# Designing a minibinder for Rpo11

Our target is DNA-directed RNA polymerase subunit Rpo11 from Pyrobaculum aerophilum.

Target sequence: MSPVLRLEILKLDDKYLELKAKGETYTLFSPLVEYLSNDPDVEYVQFDVDHPLQENAYFKLKVKRGNPLEAIQRAVNAILSDLEELERGFFS

Starting binder sequence: MSAAARLGLPLLKLRLEQGIPAFQIMDDGYVNLISDKGTERVTSDEAERRGRAAMERVKANMRRLANN

Predicted starting complex, target first:
Amino acid sequence: MSPVLRLEILKLDDKYLELKAKGETYTLFSPLVEYLSNDPDVEYVQFDVDHPLQENAYFKLKVKRGNPLEAIQRAVNAILSDLEELERGFFS
Amino acid sequence: MSAAARLGLPLLKLRLEQGIPAFQIMDDGYVNLISDKGTERVTSDEAERRGRAAMERVKANMRRLANN
Repeated sequence: MSPVLRLEILKLDDKYLELKAKGETYTLFSPLVEYLSNDPDVEYVQFDVDHPLQENAYFKLKVKRGNPLEAIQRAVNAILSDLEELERGFFS
Repeated sequence: MSAAARLGLPLLKLRLEQGIPAFQIMDDGYVNLISDKGTERVTSDEAERRGRAAMERVKANMRRLANN
């Protein structure tokens, strides 16, 4: 039994978050990187694929201010709001 | 839109609110919510409902603030 998407924390401190992900990772992390790269409180954000078959991916986030979970929550809220609007207009 | 796209962001949001953003979306209709207390197994429908409820709460607050 293998997951469609697995996500786990590798490291979390007050300014840095590193996640390991496996599966359909681009659908989650591509929009996160886009939003976070435009966030003024974000020092850097990076998404790397470790294996040629894209089995393992790593998400790295460092913030200048606040904490990384707050930055991700802002990005997720914005992305989900946009996706909800698309679903209403396209599939409702 | 794939199951990961439909469930991944709502689950990430839900897990961030709970402070432990670890989870697995399975291909058998279930989601495993992973924490230091163990793993909670829920249906994908329940996981989506919880994640969308969290998102709707934030959107309602944002609309209230914008209408001040």

Every structure and outcome here is a computational prediction, and none has been tested experimentally.

## Round 1: L12V

We begin in the binder's first helix, where L12 rests against target V76. With L12V, the binder is a weaker predicted hit than the starting design, which remains our baseline. The variant cannot be placed reliably on the target, so we can only suspect that valine is too short.

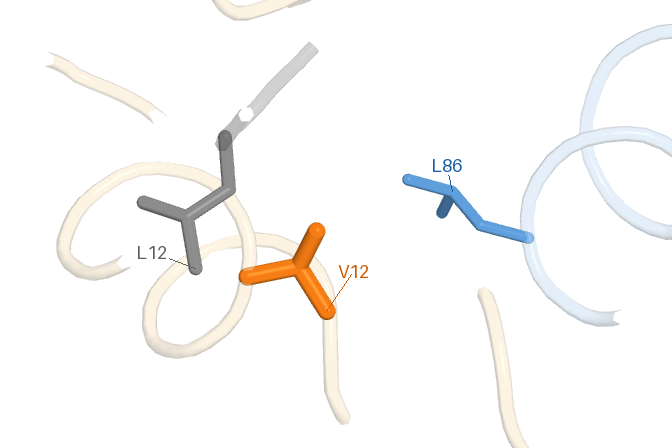
L12V near target L86, with the old binder laid onto the new pose, the old side chain gray, the new one orange and the target residue blue. Dashes in these pictures mark polar contacts in a single prediction; the text counts only contacts that most of the models share.

## Round 2: P10E

In the same helix, P10 touches target L80. Following P10E, the binder is expected to bind about as tightly as the baseline. Its placement is uncertain, so contacts cannot explain the tie. We keep proline.

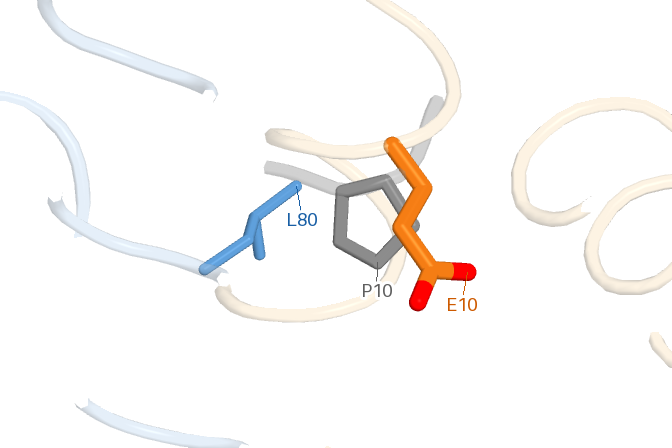
P10E beside target L80.

## Round 3: R15A and Q24E

Consider R15A and Q24E together. Binder R15, in the first helix, has no steady partner, while Q24, on the first strand, leans on target R6. Predicted affinity is raised greatly, and both replacements enter the baseline.

A15 only grazes target I9, but the new glutamate packs against target P3 and R6 and forms a salt bridge with that arginine. Charge pairing is a plausible reason, though we cannot divide the credit between the replacements.

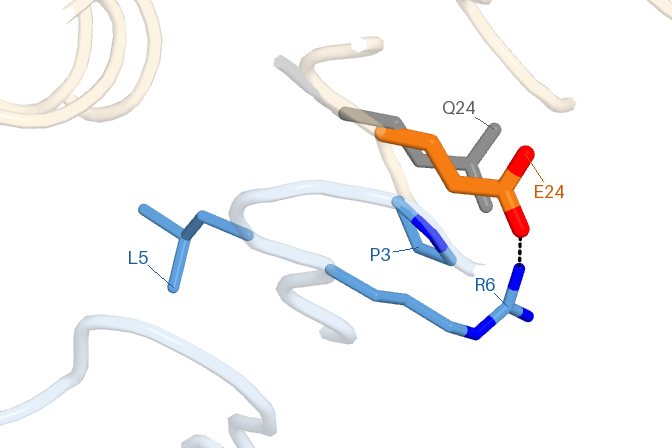
Q24E with target P3, L5 and R6.

## Round 4: E24I

Now isoleucine replaces that glutamate, the partner of target P3 and R6. For predicted binding, E24I is very harmful, and we keep glutamate. No dependable pose emerges. A hydrocarbon side chain cannot pair with arginine's charge, which suggests that the salt bridge matters.

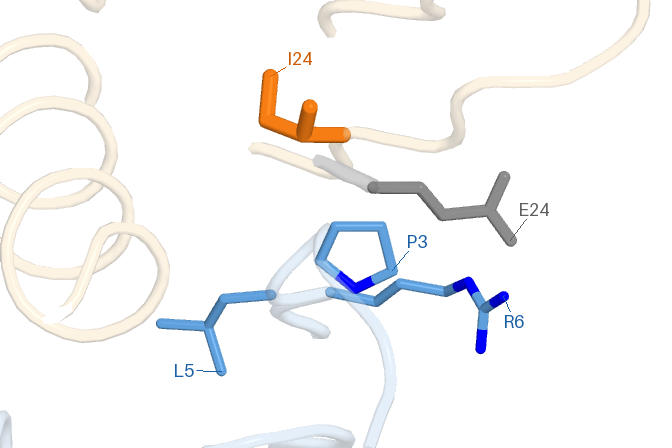
E24I with target P3, L5 and R6.

## Round 5: L12V

We return to binder L12, which in the current baseline touches target L7 and L19. As for L12V, the binder ends up binding worse in the prediction, so leucine stays.

Valine reaches target L7 but not L19. The pose shifts, and binder L9 loses target L28. Leucine's length probably helps seat the helix on this hydrophobic surface.

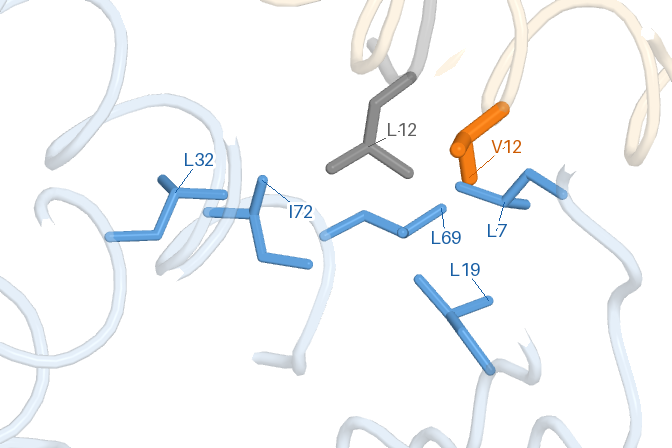
L12V among target L7, L19, L32, L69 and I72.

## Round 6: K59Q

In the binder's second helix, K59 just brushes target N77. With K59Q, we have a predicted hit comparable to the baseline. Glutamine makes only glancing contact with target S81, so this position seems peripheral. We keep lysine.

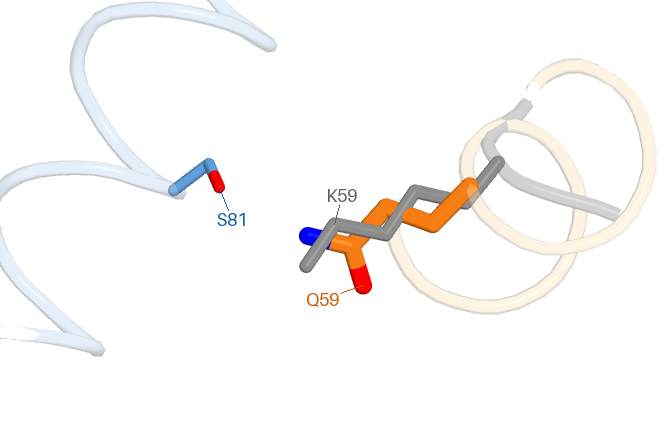
K59Q near target S81, with the old binder laid onto the new pose.

## Round 7: P21K

Binder P21, in the loop before the strand, shares a backbone hydrogen bond with target I9. Following P21K, the binder is predicted to hold on about as tightly as before. Lysine makes the same bond, which needs no side-chain atoms and may explain the tolerance. The baseline stands.

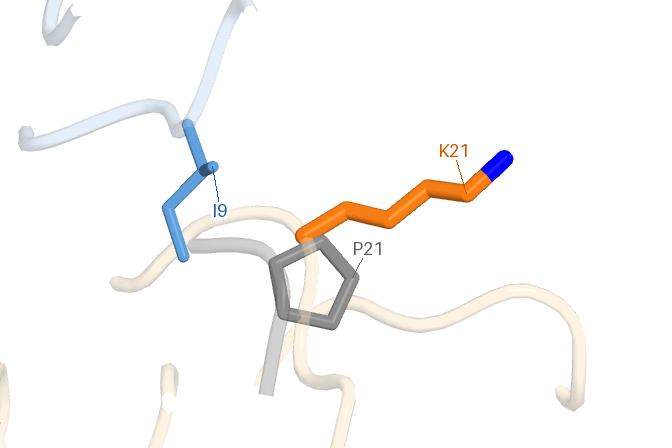
P21K beside target I9.

## Round 8: K13S and E24F

Consider K13S with E24F. Binder K13, in the first helix, touches target Q73, and binder E24 meets target P3 and R6. Predicted affinity is lowered sharply, and we take neither replacement.

There is no reliable pose to inspect. Losing the salt bridge to target R6 would fit with E24I, but serine may contribute too.

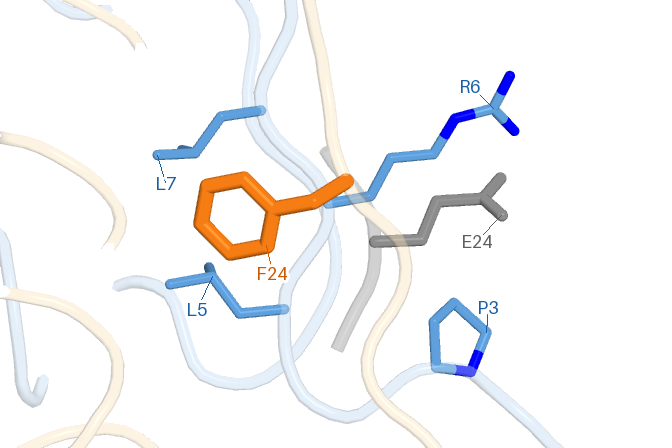
E24F with target P3, L5, R6 and L7.

## Round 9: I20Y and R50V

The binder's loop residue I20 skims target I9, while R50, in the second helix, has no lasting target contact. For predicted binding, I20Y with R50V is inconsequential, and the baseline stands. Contacts rearrange elsewhere, but tyrosine still only skims I9 and valine finds no steady partner, so both positions appear marginal.

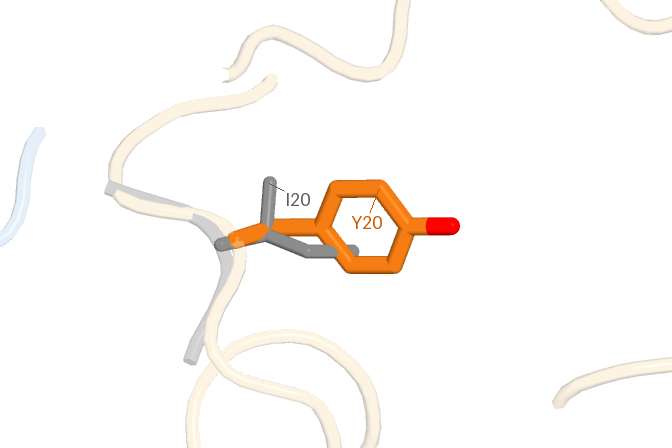
I20Y, with no target residue close enough to draw.

## Round 10: S2N and P21F

Near the binder's N-terminus, S2 hydrogen-bonds to target E24, while binder P21 has its backbone bond to target I9. As for S2N with P21F, the modelled binder ends up binding worse, and we keep neither. Both bonds survive, so the contacts do not explain the decline or tell us which replacement causes it.

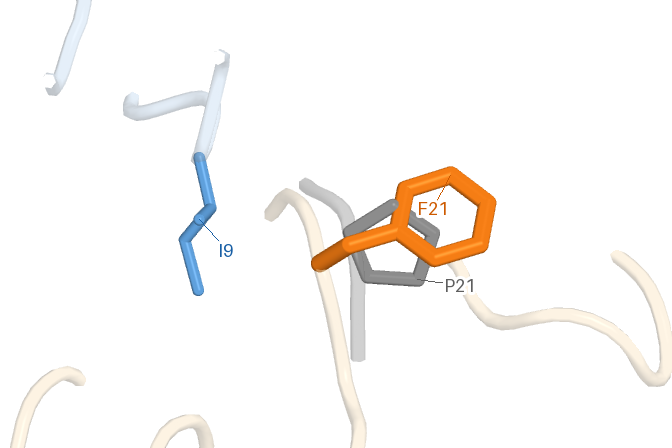
P21F beside target I9.

## Round 11: I25L

On the binder's strand, I25 makes backbone hydrogen bonds with target V4 and L5 and packs against L5. With I25L, the binder is a weaker predicted hit, so isoleucine stays.

Leucine preserves the backbone bonds but loses the packing. Isoleucine branches close to the backbone, a shape that generally suits strands and probably fits better against target L5.

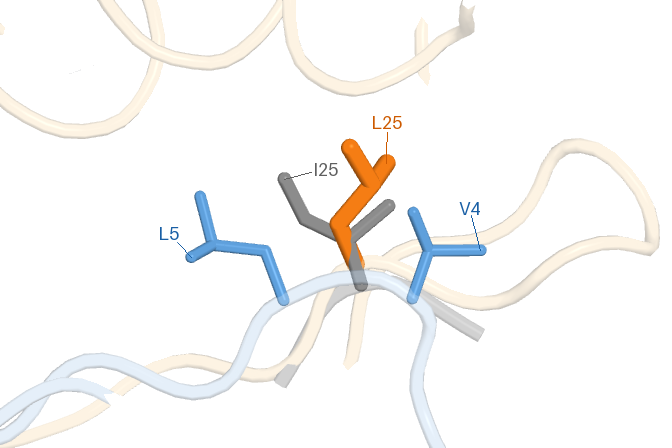
I25L with target V4 and L5.

## Round 12: S2H

Back to binder S2 and its hydrogen bond to target E24. Following S2H, the binder is expected to bind slightly less tightly, and we keep serine.

Histidine retains the bond and lies against target E24 and T27, but binder A4 loses target L5 and E24. The larger ring may nudge the start of the helix out of place.

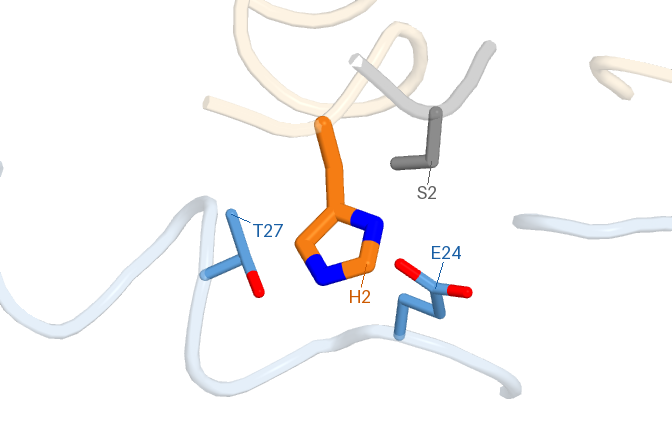
S2H with target E24 and T27.

## Round 13: F23E

Consider F23E, on the binder's strand, where phenylalanine meets target L7 through both packing and a backbone hydrogen bond. Predicted affinity is lowered greatly, so phenylalanine stays. The variant has no trustworthy pose. A likely reason is that glutamate removes hydrophobic packing and brings a charge next to a leucine.

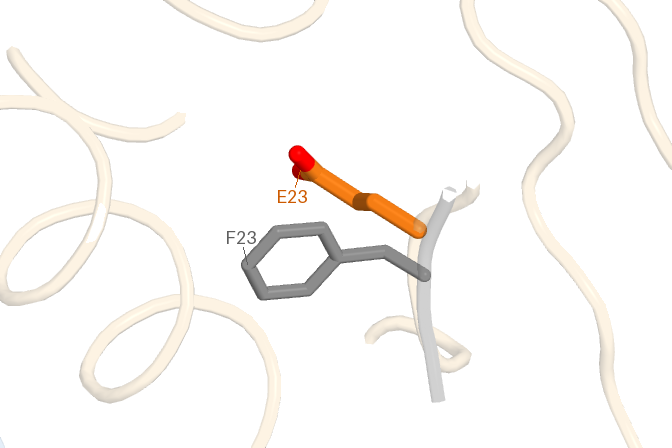
F23E, with the old binder laid onto the new pose and no target residue close enough to draw.

## Round 14: L16M

In the binder's first helix, L16 touches target I9, L17, L69 and I72. For predicted binding, L16M is beneficial, and it joins the baseline.

Methionine gives up target I9, keeps the others, and adds target L12 and P68. Its flexible chain may adapt better than leucine's forked end to this patch between strands and helix.

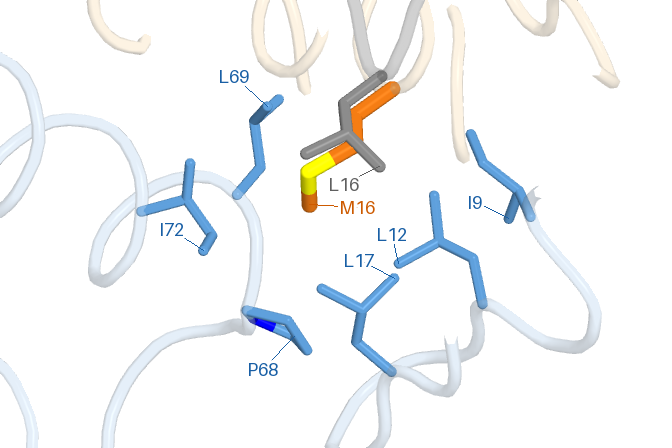
L16M among target I9, L12, L17, P68, L69 and I72.

## Round 15: K13V

One helical turn away, binder K13 lies against target L69 and Q73 and hydrogen-bonds to Q73. As for K13V, the binder ends up binding far better in the prediction, and we carry it forward.

Valine trades those contacts for target V76, while binder V58 gains target L69 and binder M62 gains target E70. A compact nonpolar residue probably suits this surface better than a long charged one, and may let the second helix settle.

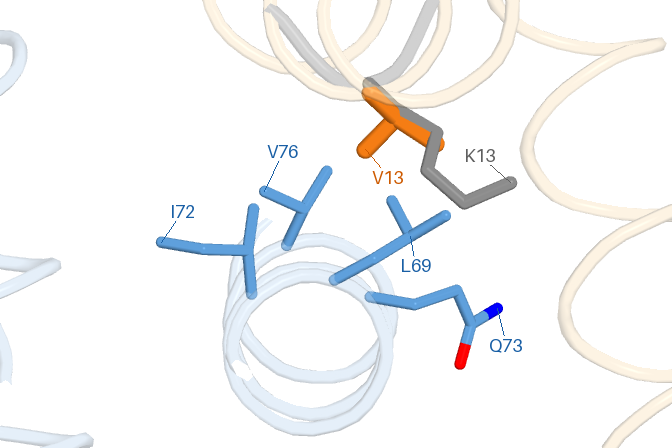
K13V with target L69, I72, Q73 and V76.

## Round 16: M16V

Binder M16 spans target L12, L17, P68, L69 and I72. With M16V, the binder is a comparable predicted hit, and methionine remains in the baseline.

Valine holds target L12, L17 and L69 without reaching P68 or I72. So, at least with V13 present, methionine's extra reach seems dispensable.

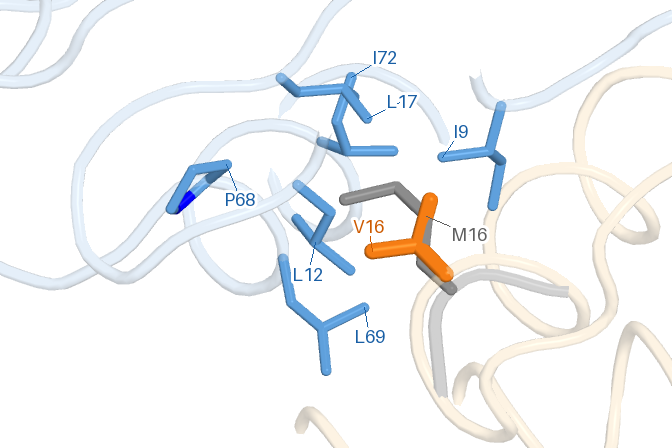
M16V among target I9, L12, L17, P68, L69 and I72.

## Round 17: M26A

Just past the binder's strand, M26 rests on target P3. Following M26A, the binder is expected to bind about as tightly as the baseline. Alanine loses P3 and only grazes target V4, suggesting that this loop contact adds little. We keep methionine.

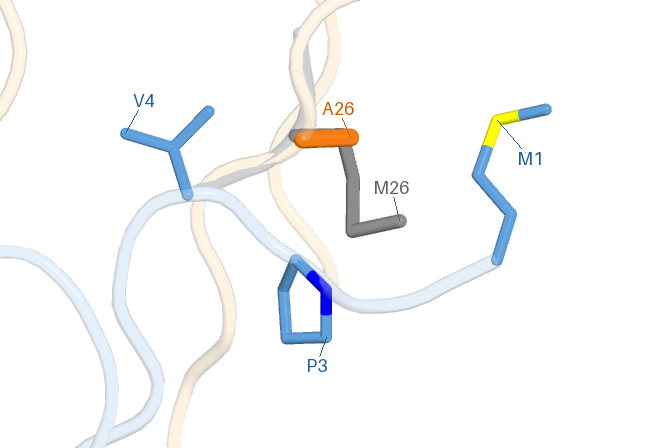
M26A with target M1, P3 and V4.

## The design with K13V, R15A, L16M and Q24E

Our best design carries these four replacements. Its interface is modelled with confidence, and it is predicted to bind far better than the start.

Final binder sequence: MSAAARLGLPLLVLAMEQGIPAFEIMDDGYVNLISDKGTERVTSDEAERRGRAAMERVKANMRRLANN

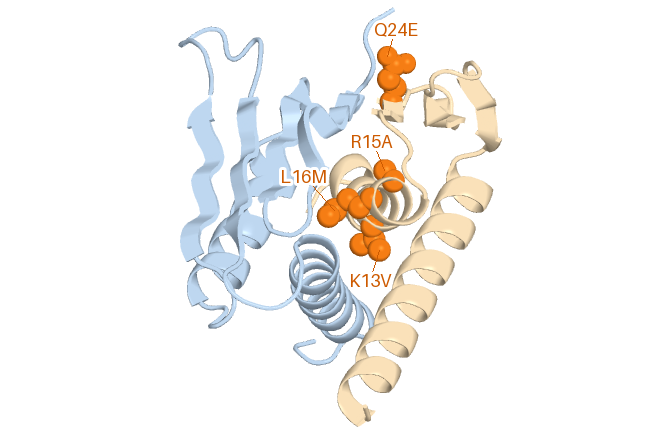
The whole final complex, with the target pale blue, the binder pale orange and the side chains that differ from the start as orange spheres.

## What this target wants

First, the predictions favor a binder that pairs its backbone with the target's strand at V4, L5, L7 and I9. Along that pairing, they favor binder F23 against target L7, binder I25 against target L5, and an acidic E24 between them to meet target R6.

Second, they favor a nonpolar face on the binder's first helix. That means leucine at 12 to reach target L7 and L19, compact valine at 13 against target V76, and methionine or valine at 16 against target L12, L17 and L69. Binder L9 and M55 add packing, and binder R6 and R52 form salt bridges with target E87 and E84, respectively, though no round tests these positions.

Binder positions 20, 26, 50 and 59 tolerate the replacements tried without a predicted gain, and serine has a slight edge over histidine at 2. Above all, the predictions favor avoiding a negative charge at binder position 23 and a hydrophobic residue at 24, followed by a shorter side chain at 12 and leucine at 25.